# Substitutions in a minibinder against a polymerase beta nucleotidyltransferase domain

The target is a polymerase beta nucleotidyltransferase domain-containing protein from the Terrabacteria group. The site is one face of a helix and its neighboring loops, approached by the first two helices of a 94-residue minibinder.

Target sequence: MKNIETIALEVINEYPIKRAAFFGSAARGDMTATSDIDMLVEFLPDTRGILFFSLQIDLEEAFNRTVDLITFDALQHEAKEQFKKNVRQDVRIIYEREN

Starting binder: SDEDLEEYMEDLADIIEKLQRRYERAKGGDEDALETLKNIAERLGDDLEDFLEEHDEGEEEEEEEESSKSEKRPIKELKSMRDYLYRLIDIMDN

The predicted pose of the binder on its target:
Amino acid sequence: MKNIETIALEVINEYPIKRAAFFGSAARGDMTATSDIDMLVEFLPDTRGILFFSLQIDLEEAFNRTVDLITFDALQHEAKEQFKKNVRQDVRIIYEREN
Amino acid sequence: SDEDLEEYMEDLADIIEKLQRRYERAKGGDEDALETLKNIAERLGDDLEDFLEEHDEGEEEEEEEESSKSEKRPIKELKSMRDYLYRLIDIMDN
Repeated sequence: MKNIETIALEVINEYPIKRAAFFGSAARGDMTATSDIDMLVEFLPDTRGILFFSLQIDLEEAFNRTVDLITFDALQHEAKEQFKKNVRQDVRIIYEREN
Repeated sequence: SDEDLEEYMEDLADIIEKLQRRYERAKGGDEDALETLKNIAERLGDDLEDFLEEHDEGEEEEEEEESSKSEKRPIKELKSMRDYLYRLIDIMDN
């Protein structure tokens, strides 16, 4: 069985992604069999925003689980400081494109 | 611009096709998958409405005219895709 990082990377390779990360239980390594998969992504500049939905569909298909997908930009603009702090506390980068 | 409209339309068509295929696989009783697909479809619908608001400024002015029909075909097609998307959402609710 492939680990969640390998599954995520196979999907991400089809998209113009600058970086991607897990957060929450996926980042900590304490997911249960029914846990949602919490992910952060950043697209390359000038990427059409609608591709976010395409990516989410593909990720949920690949994991066969709900994916809570948010962008790093959305997290930066989140008004709820405690939520922002909680997410940033448990972030694990799994992909980052060089320059 | 016309390039922005065509690119969006192509992406939207691909995404709707993915939604349709996932729905067909899930409609047999995978309730978690159906809930997820419905949520994505609703958010996609919101994005499409925003896109149409931004790009469909001339509908009130163009309503009476015929000479600009070729320039309005992408908008008309996007509205048809919106109708299809909303029907798909409705089916997922039932």

All structures and binding effects here come from prediction, not laboratory testing.

The target's I50, F53 and I57 form a hydrophobic strip, with R48 at one end and the acidic D58, E60 and E61 at the other. The starting binder covers the strip with Y8, L12, I15, L19, I40, R43, L44 and D47. Its E7 and D11 pair with R48, while its K18, R22 and R25 face the acids.

Substitutions are always in the binder. Each trial is compared with the reference, the best design up to that point, initially the starting binder.

## Trial 1: Y8M + R43F + L44F

Y8M + R43F + L44F is a large predicted loss for binding. In the reference, these positions cover the target's I50 and F53, but the variant cannot be placed reliably. Two new rings might crowd that surface, though there are no trustworthy contacts to confirm it.

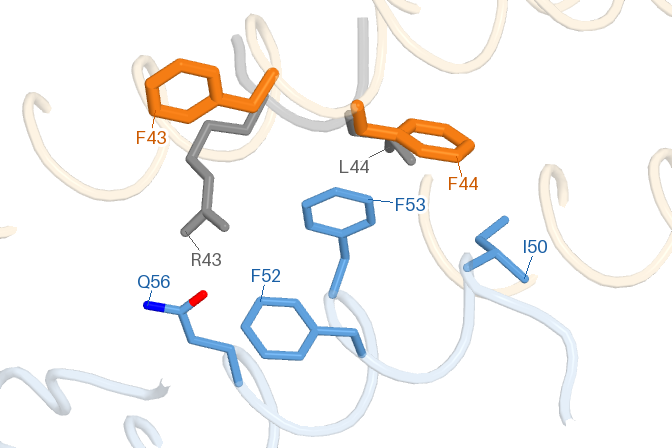
L44F and R43F near the target's I50, F53 and Q56, with old side chains gray, new ones orange and target residues blue. In every panel, a dashed line is a polar contact in that particular model; the description keeps to bonds found in a majority of the models.

## Trial 2: L12G + I40M + R43F

For L12G + I40M + R43F, the computed call is strongly unfavorable, with no dependable binding arrangement. Glycine removes the side chain that met the target's I50 and tends to destabilize helices. The other substitutions alter residues touching the target's F53, so any of the three could contribute.

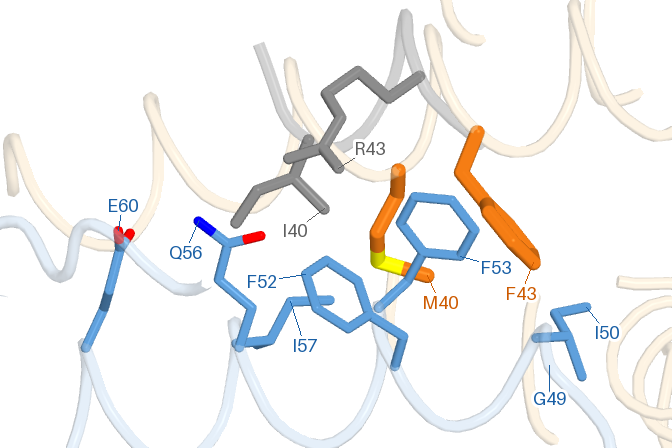
I40M and R43F, laid onto the reference pose, near the target's F53, Q56 and I57.

## Trial 3: D11E + I15L + L19I + L44K

In this model, D11E + I15L + L19I + L44K appears to leave the binder worse at binding. E11 keeps the salt bridge to the target's R48 and adds L51, and L15 retains isoleucine's partners. However, I19 only grazes the target's I57, and K44 brings a charge beside I50 and F53. The binder's Y8 and D47 also lose their contacts. Poorer coverage of the strip is a plausible cause.

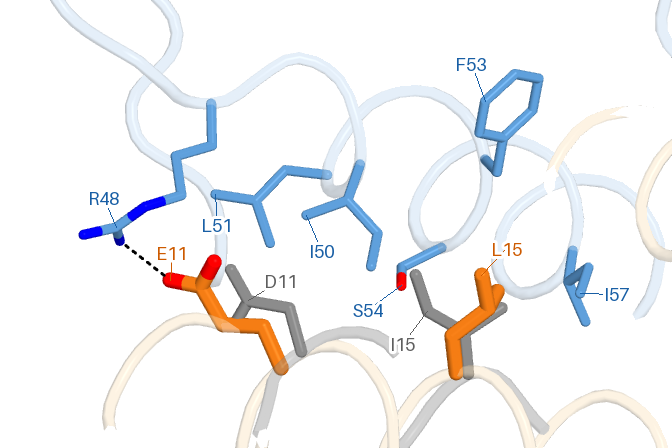
I15L and D11E beside the target's R48, I50, L51, F53 and S54.

## Trial 4: Y8F + D11I + R22H + L44F

Y8F + D11I + R22H + L44F likely makes a far poorer binder than the reference, and its position on the target is uncertain. Isoleucine cannot replace D11's salt bridge to the target's R48, and the shorter, mostly neutral histidine is a weak stand-in for R22 against E61. Charge pairing may therefore suffer at both ends.

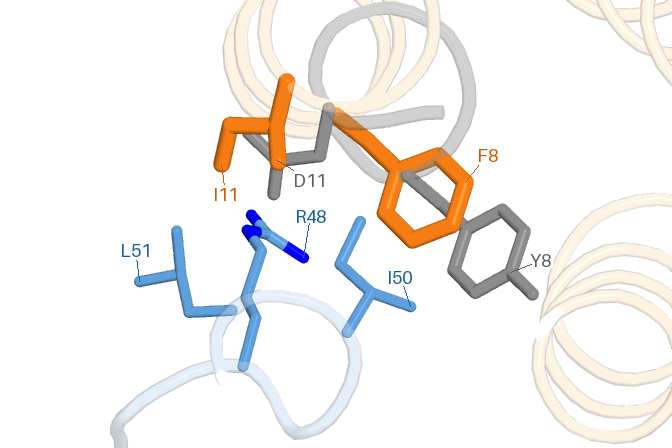
D11I and Y8F near the target's R48, I50 and L51.

## Trial 5: E7R + R22T + R25M + R43I

E7R + R22T + R25M + R43I is a major loss for predicted binding. No reliable complex emerges, but the chemistry suggests why. R7 puts a positive charge where glutamate paired with the target's R48, while T22 and M25 give up the salt bridges to E61. R43I also shortens a side chain lying against the target's F53.

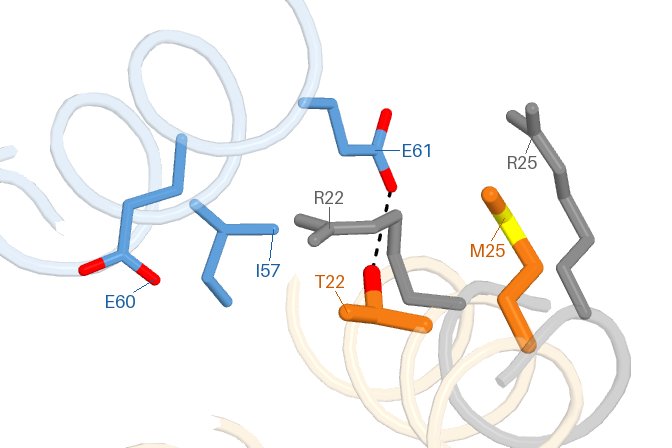
R22T and R25M near the target's I57, E60 and E61.

## Trial 6: E7G + I15T + T36H + D47H

The modelled verdict on E7G + I15T + T36H + D47H is favorable. H36 hydrogen-bonds to the target's E60 and rests against T66, whereas threonine touched E60 and bonded to T66. H47 replaces an acid beside the target's F53 with a ring that also reaches I50, which plausibly suits this nonpolar surface.

There are apparent costs too. G7 gives up the salt bridge to the target's R48, and T15 keeps F53 and S54 but loses I50. The credit cannot be divided, and all four substitutions carry forward into the new reference.

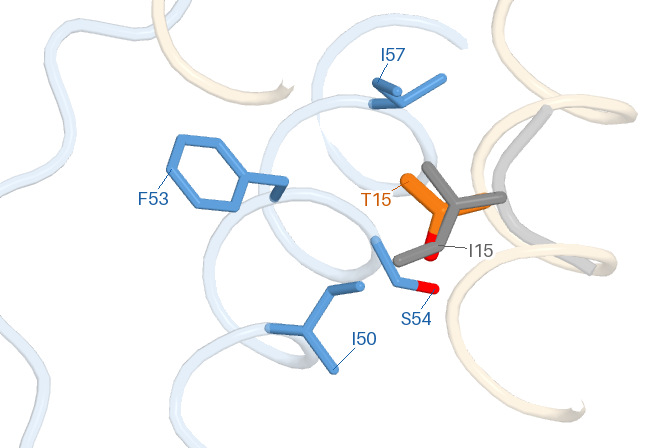
I15T beside the target's I50, F53, S54 and I57.

## Trial 7: G7D + Y8F + R25K

G7D + Y8F + R25K appears to leave predicted binding no better or worse. D7 restores a salt bridge to the target's R48, F8 meets I50 as tyrosine did, and K25 preserves the pairing with E61. Another acid at R48 brings no evident net benefit, perhaps because the binder's D11 already serves it. The reference stays as it is.

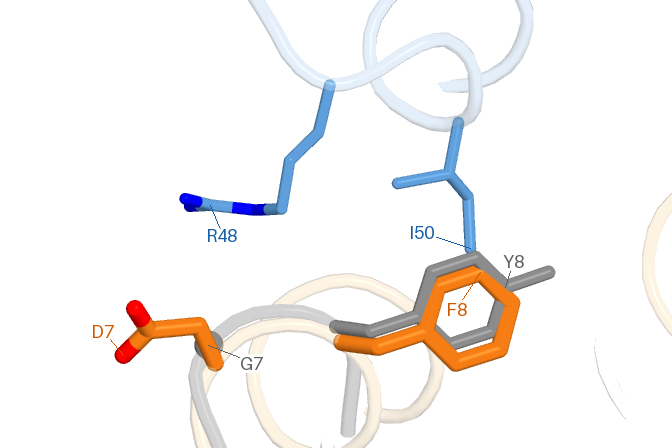
Y8F and G7D near the target's R48 and I50.

## Trial 8: Y8E + T15Q + L19Y

With Y8E + T15Q + L19Y, expect a much poorer binder than the reference. The model finds no convincing placement. E8 introduces charge at a position touching the target's I50, while Q15 and Y19 need more room than the residues against F53, S54 and I57. Crowding is one possible explanation.

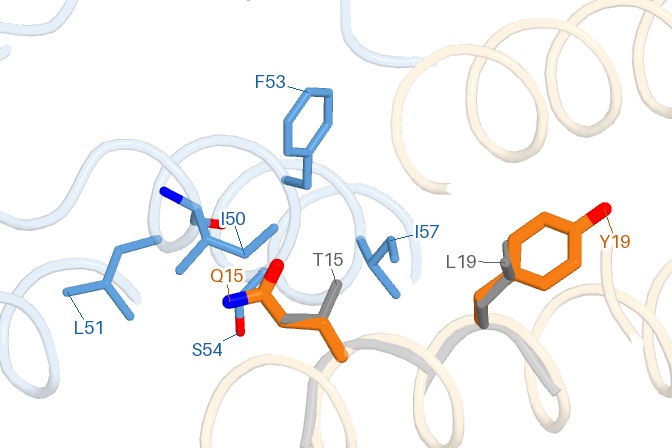
T15Q and L19Y near the target's F53, S54 and I57.

## Trial 9: L19M + R22F + R43Y

L19M + R22F + R43Y is a loss for binding in the prediction. M19 still meets the target's I57, and Y43 still meets F53. F22 spreads across I57, E60 and E61 but cannot form arginine's salt bridge to E61. Extra surface contact may be poor compensation for charge pairing at this acidic end.

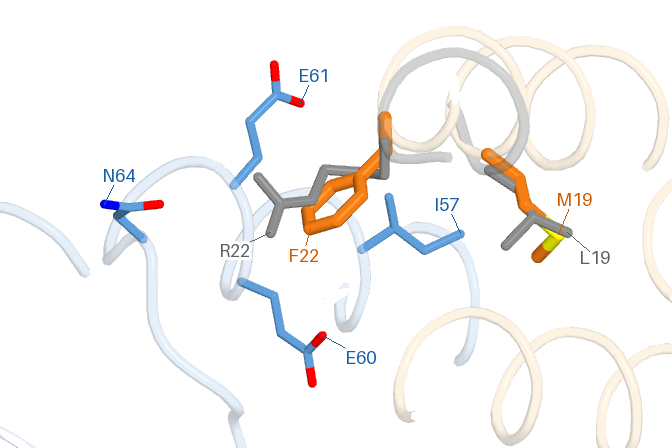
R22F and L19M beside the target's I57, E60, E61 and N64.

## Trial 10: Y8A + R22D + I40Q

The computed assessment of Y8A + R22D + I40Q is sharply unfavorable, and the binding geometry is unresolved. D22 would face the target's E61 with a like charge, and Q40 puts a polar group where isoleucine met Q56 and I57. A8 also removes the ring beside the target's I50.

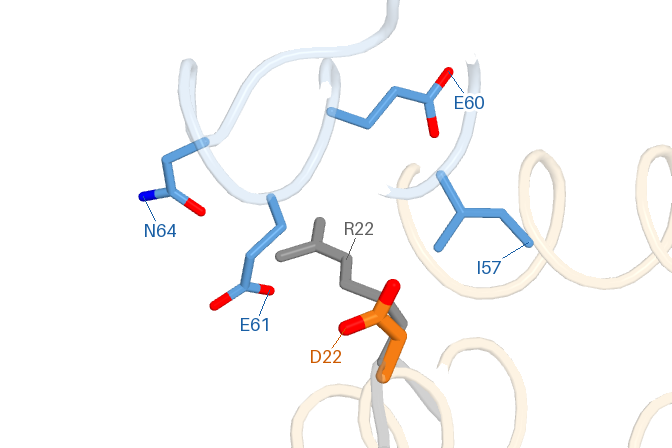
R22D, laid onto the reference pose, near the target's E60, E61 and N64.

## Trial 11: Y8R + L12E + R25I

In the model, Y8R + L12E + R25I leaves the binder worse at holding the target. R8 and E12 both still touch the target's I50, but they surround a hydrocarbon side chain with charges. I25 loses contact, and the unchanged R22 also loses its salt bridge to the target's E61. Either region could account for the decline.

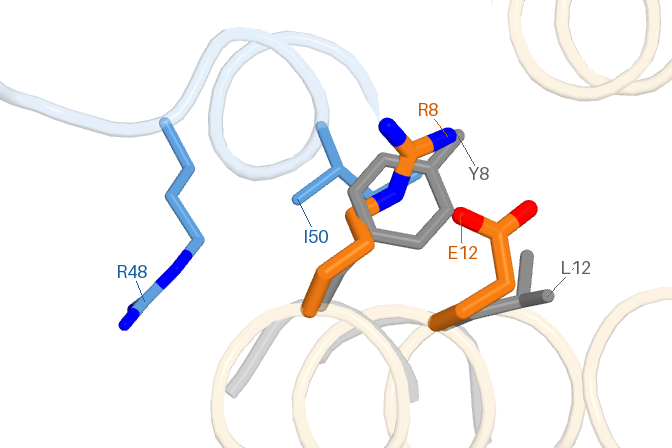
Y8R and L12E near the target's R48 and I50.

## Trial 12: E31P + E53R + S80G + I91A

E31P + E53R + S80G + I91A likely gives a binder on par with the reference. None of these binder positions makes lasting contact with the target before or after, which probably explains the tolerance. Proline and glycine could still affect folding stability, which this result does not establish. The set is not kept.

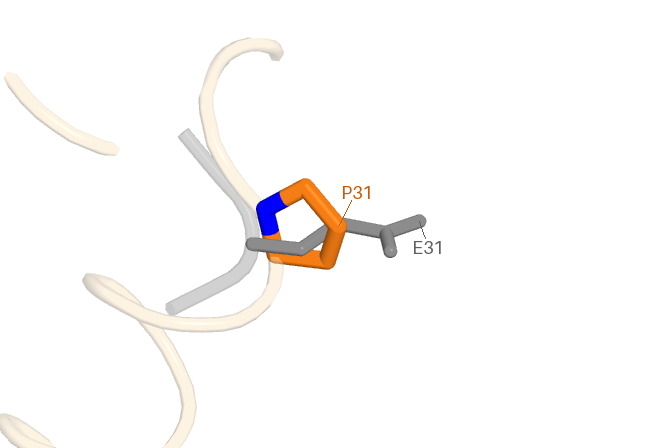
E31P, with no target residue close enough to be drawn.

## Trial 13: G7H + K18V + H36R + L44E

G7H + K18V + H36R + L44E is a steep predicted loss, with no credible docking arrangement. In the reference, K18 hydrogen-bonds to the target's Y15 and S54 and forms a salt bridge with D58, and valine can do none of this. E44 puts an acid beside the target's I50 and F53. These changes could mask any effect of H7 or R36.

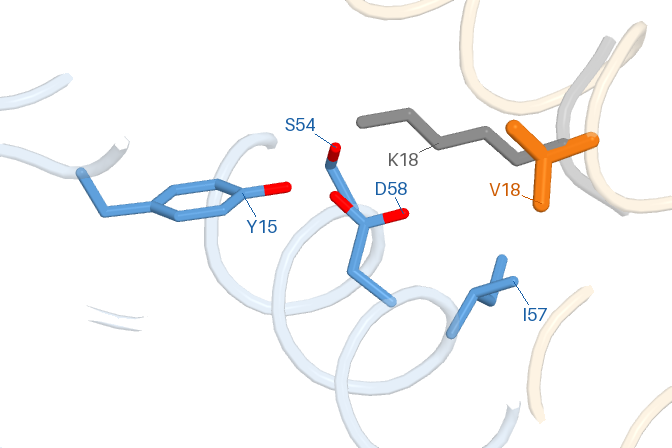
K18V, laid onto the reference pose, near the target's Y15, S54, I57 and D58.

## Trial 14: L19K + H36D + L44N

For L19K + H36D + L44N, the predicted effect is strongly unfavorable. The model cannot settle on a complex. Two leucines covering the target's I50, F53 and I57 become charged or polar, and D36 would probably repel E60, which histidine hydrogen-bonded.

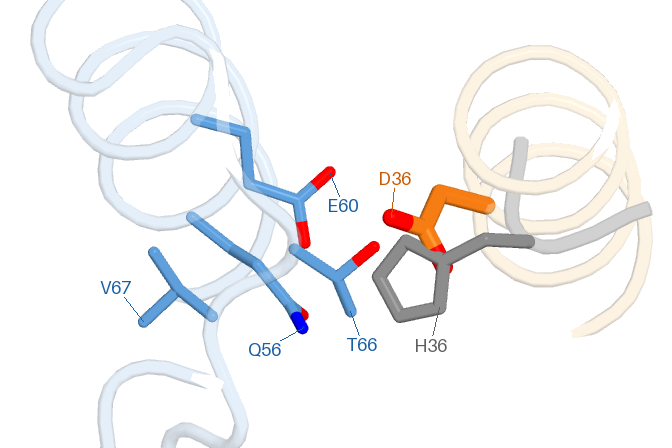
H36D, laid onto the reference pose, near the target's Q56, E60 and T66.

## Trial 15: L12P + I40A + R43K

L12P + I40A + R43K appears to leave the binder much worse at binding in this model, with no trustworthy placement. Proline is likely to disrupt the first helix where it meets the target's I50, and A40 offers less surface to Q56 and I57. The milder R43K, beside the target's F53, cannot be judged separately.

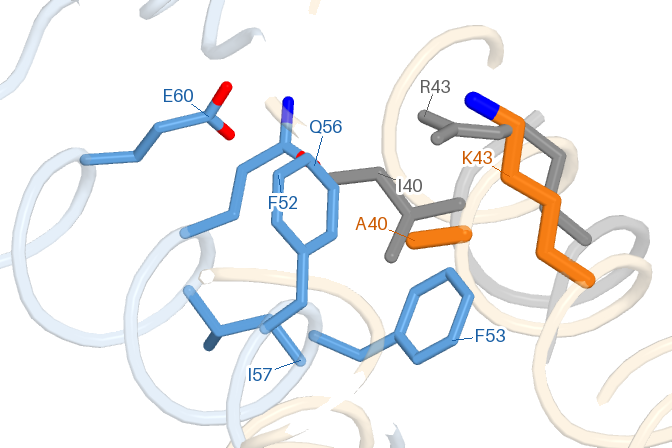
I40A and R43K, laid onto the reference pose, near the target's F53, Q56 and I57.

## Trial 16: Y8G + K18Q + R22E

Y8G + K18Q + R22E is likely a far weaker binder than the reference, by prediction. The binder adopts a different pose, in which none of the three positions stays in contact with the target. Removing the positive charge opposite the target's D58 and reversing the one opposite E61 plausibly undermines the original arrangement, as might glycine within the helix.

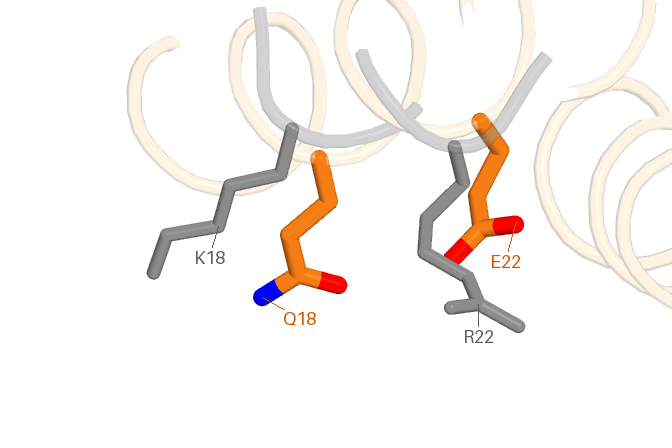
K18Q and R22E, with the reference binder laid onto the new pose and no target residue close enough to be drawn.

## Trial 17: Y8N + L12F + A33Y

Y8N + L12F + A33Y is a predicted gain for binding. Alanine at 33 did not engage the target, whereas tyrosine lies against E60 and hydrogen-bonds to it. F12 keeps the contact with the target's I50 using a larger nonpolar group, while N8 shifts from I50 to R48. The smaller residue at 8 may make room for the ring at 12.

The binder's N-terminus joins in as well, with D2 bonding to the backbone of the target's G49 and D4 pairing with R48. The binder's T15 regains I50, although L44 loses it. No substitution is tested alone, and all three enter the new reference.

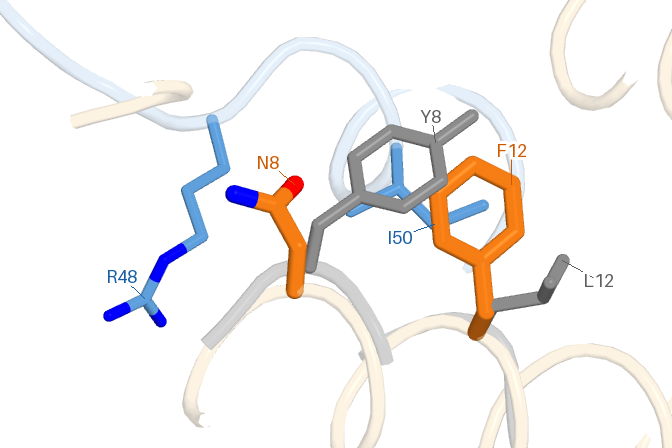
Y8N and L12F beside the target's R48 and I50.

## Trial 18: R25H + H36L + R43T + H47F

The model's call on R25H + H36L + R43T + H47F is heavily unfavorable. T43 and F47 keep their predecessors' partners around the target's F53, so the clearer changes are at the acidic end. H25 loses the target's E61, and L36 touches E60 without a hydrogen bond. The binder's Y33 also loses E60, and its R22 no longer bonds to N64. The weakened polar network probably contributes.

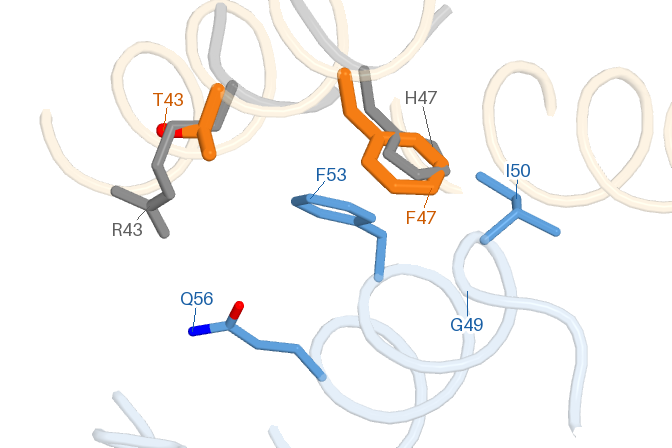
H47F and R43T near the target's G49, I50, F53 and Q56.

## Trial 19: D2A + R22A + H36L + L44I

D2A + R22A + H36L + L44I appears to leave modelled binding far worse. A22 only brushes the target's I57 and E61, whereas arginine paired with E61 and hydrogen-bonded to N64 and the E60 backbone. L36 again lacks the bond to E60. A2 releases the target's G49, and the binder's D4 loses R48. I44 adds contact with the target's I50, apparently too little to offset losses at both ends.

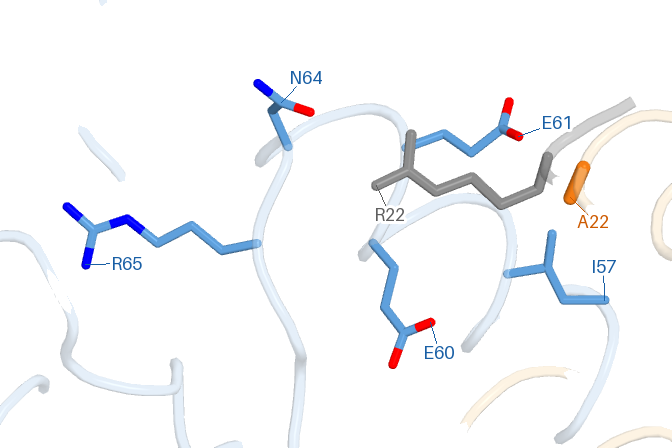
R22A near the target's I57, E60, E61 and N64.

## The final design

The best design comes from trial 17 and carries E7G + Y8N + L12F + I15T + A33Y + T36H + D47H. It is predicted to bind far better than the starting binder, with a confidently modelled interface.

Final binder: SDEDLEGNMEDFADTIEKLQRRYERAKGGDEDYLEHLKNIAERLGDHLEDFLEEHDEGEEEEEEEESSKSEKRPIKELKSMRDYLYRLIDIMDN

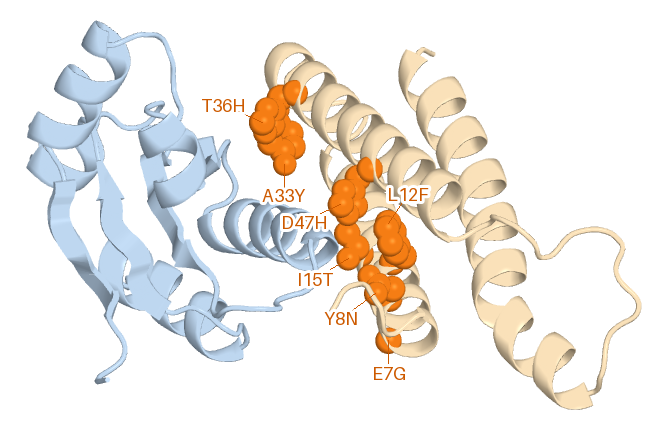
The final complex, with the target pale blue, the binder pale orange and side chains that differ from the start as orange spheres.

## What this target wants from a binder

The predictions favor a largely nonpolar center with matched polar groups at each end. Because substitutions always come in groups, the preferences at single positions are inferences.

Over the target's I50, F53 and I57, they favor the binder's hydrophobic F12, L19, I40 and L44, alongside a compact T15, the long R43 and the ring of H47. Greasier is not automatically better, since every set that replaces L19, I40, R43 or L44 fares worse, even with similar residues.

At the acidic end, they favor K18 against the target's D58, R22 and a positive residue at 25 against E61, and the hydrogen-bonding Y33 and H36 against E60. Near the target's R48 and G49, the favored design uses the acids D2, D4 and D11, while position 7 needs no acid and position 8 no ring.

The changes to avoid, according to these predictions, are removing or reversing the positive charges at 18, 22 and 25, placing an acid or leucine at 36, adding charge at 12, 19 or 44, and putting glycine or proline at 12.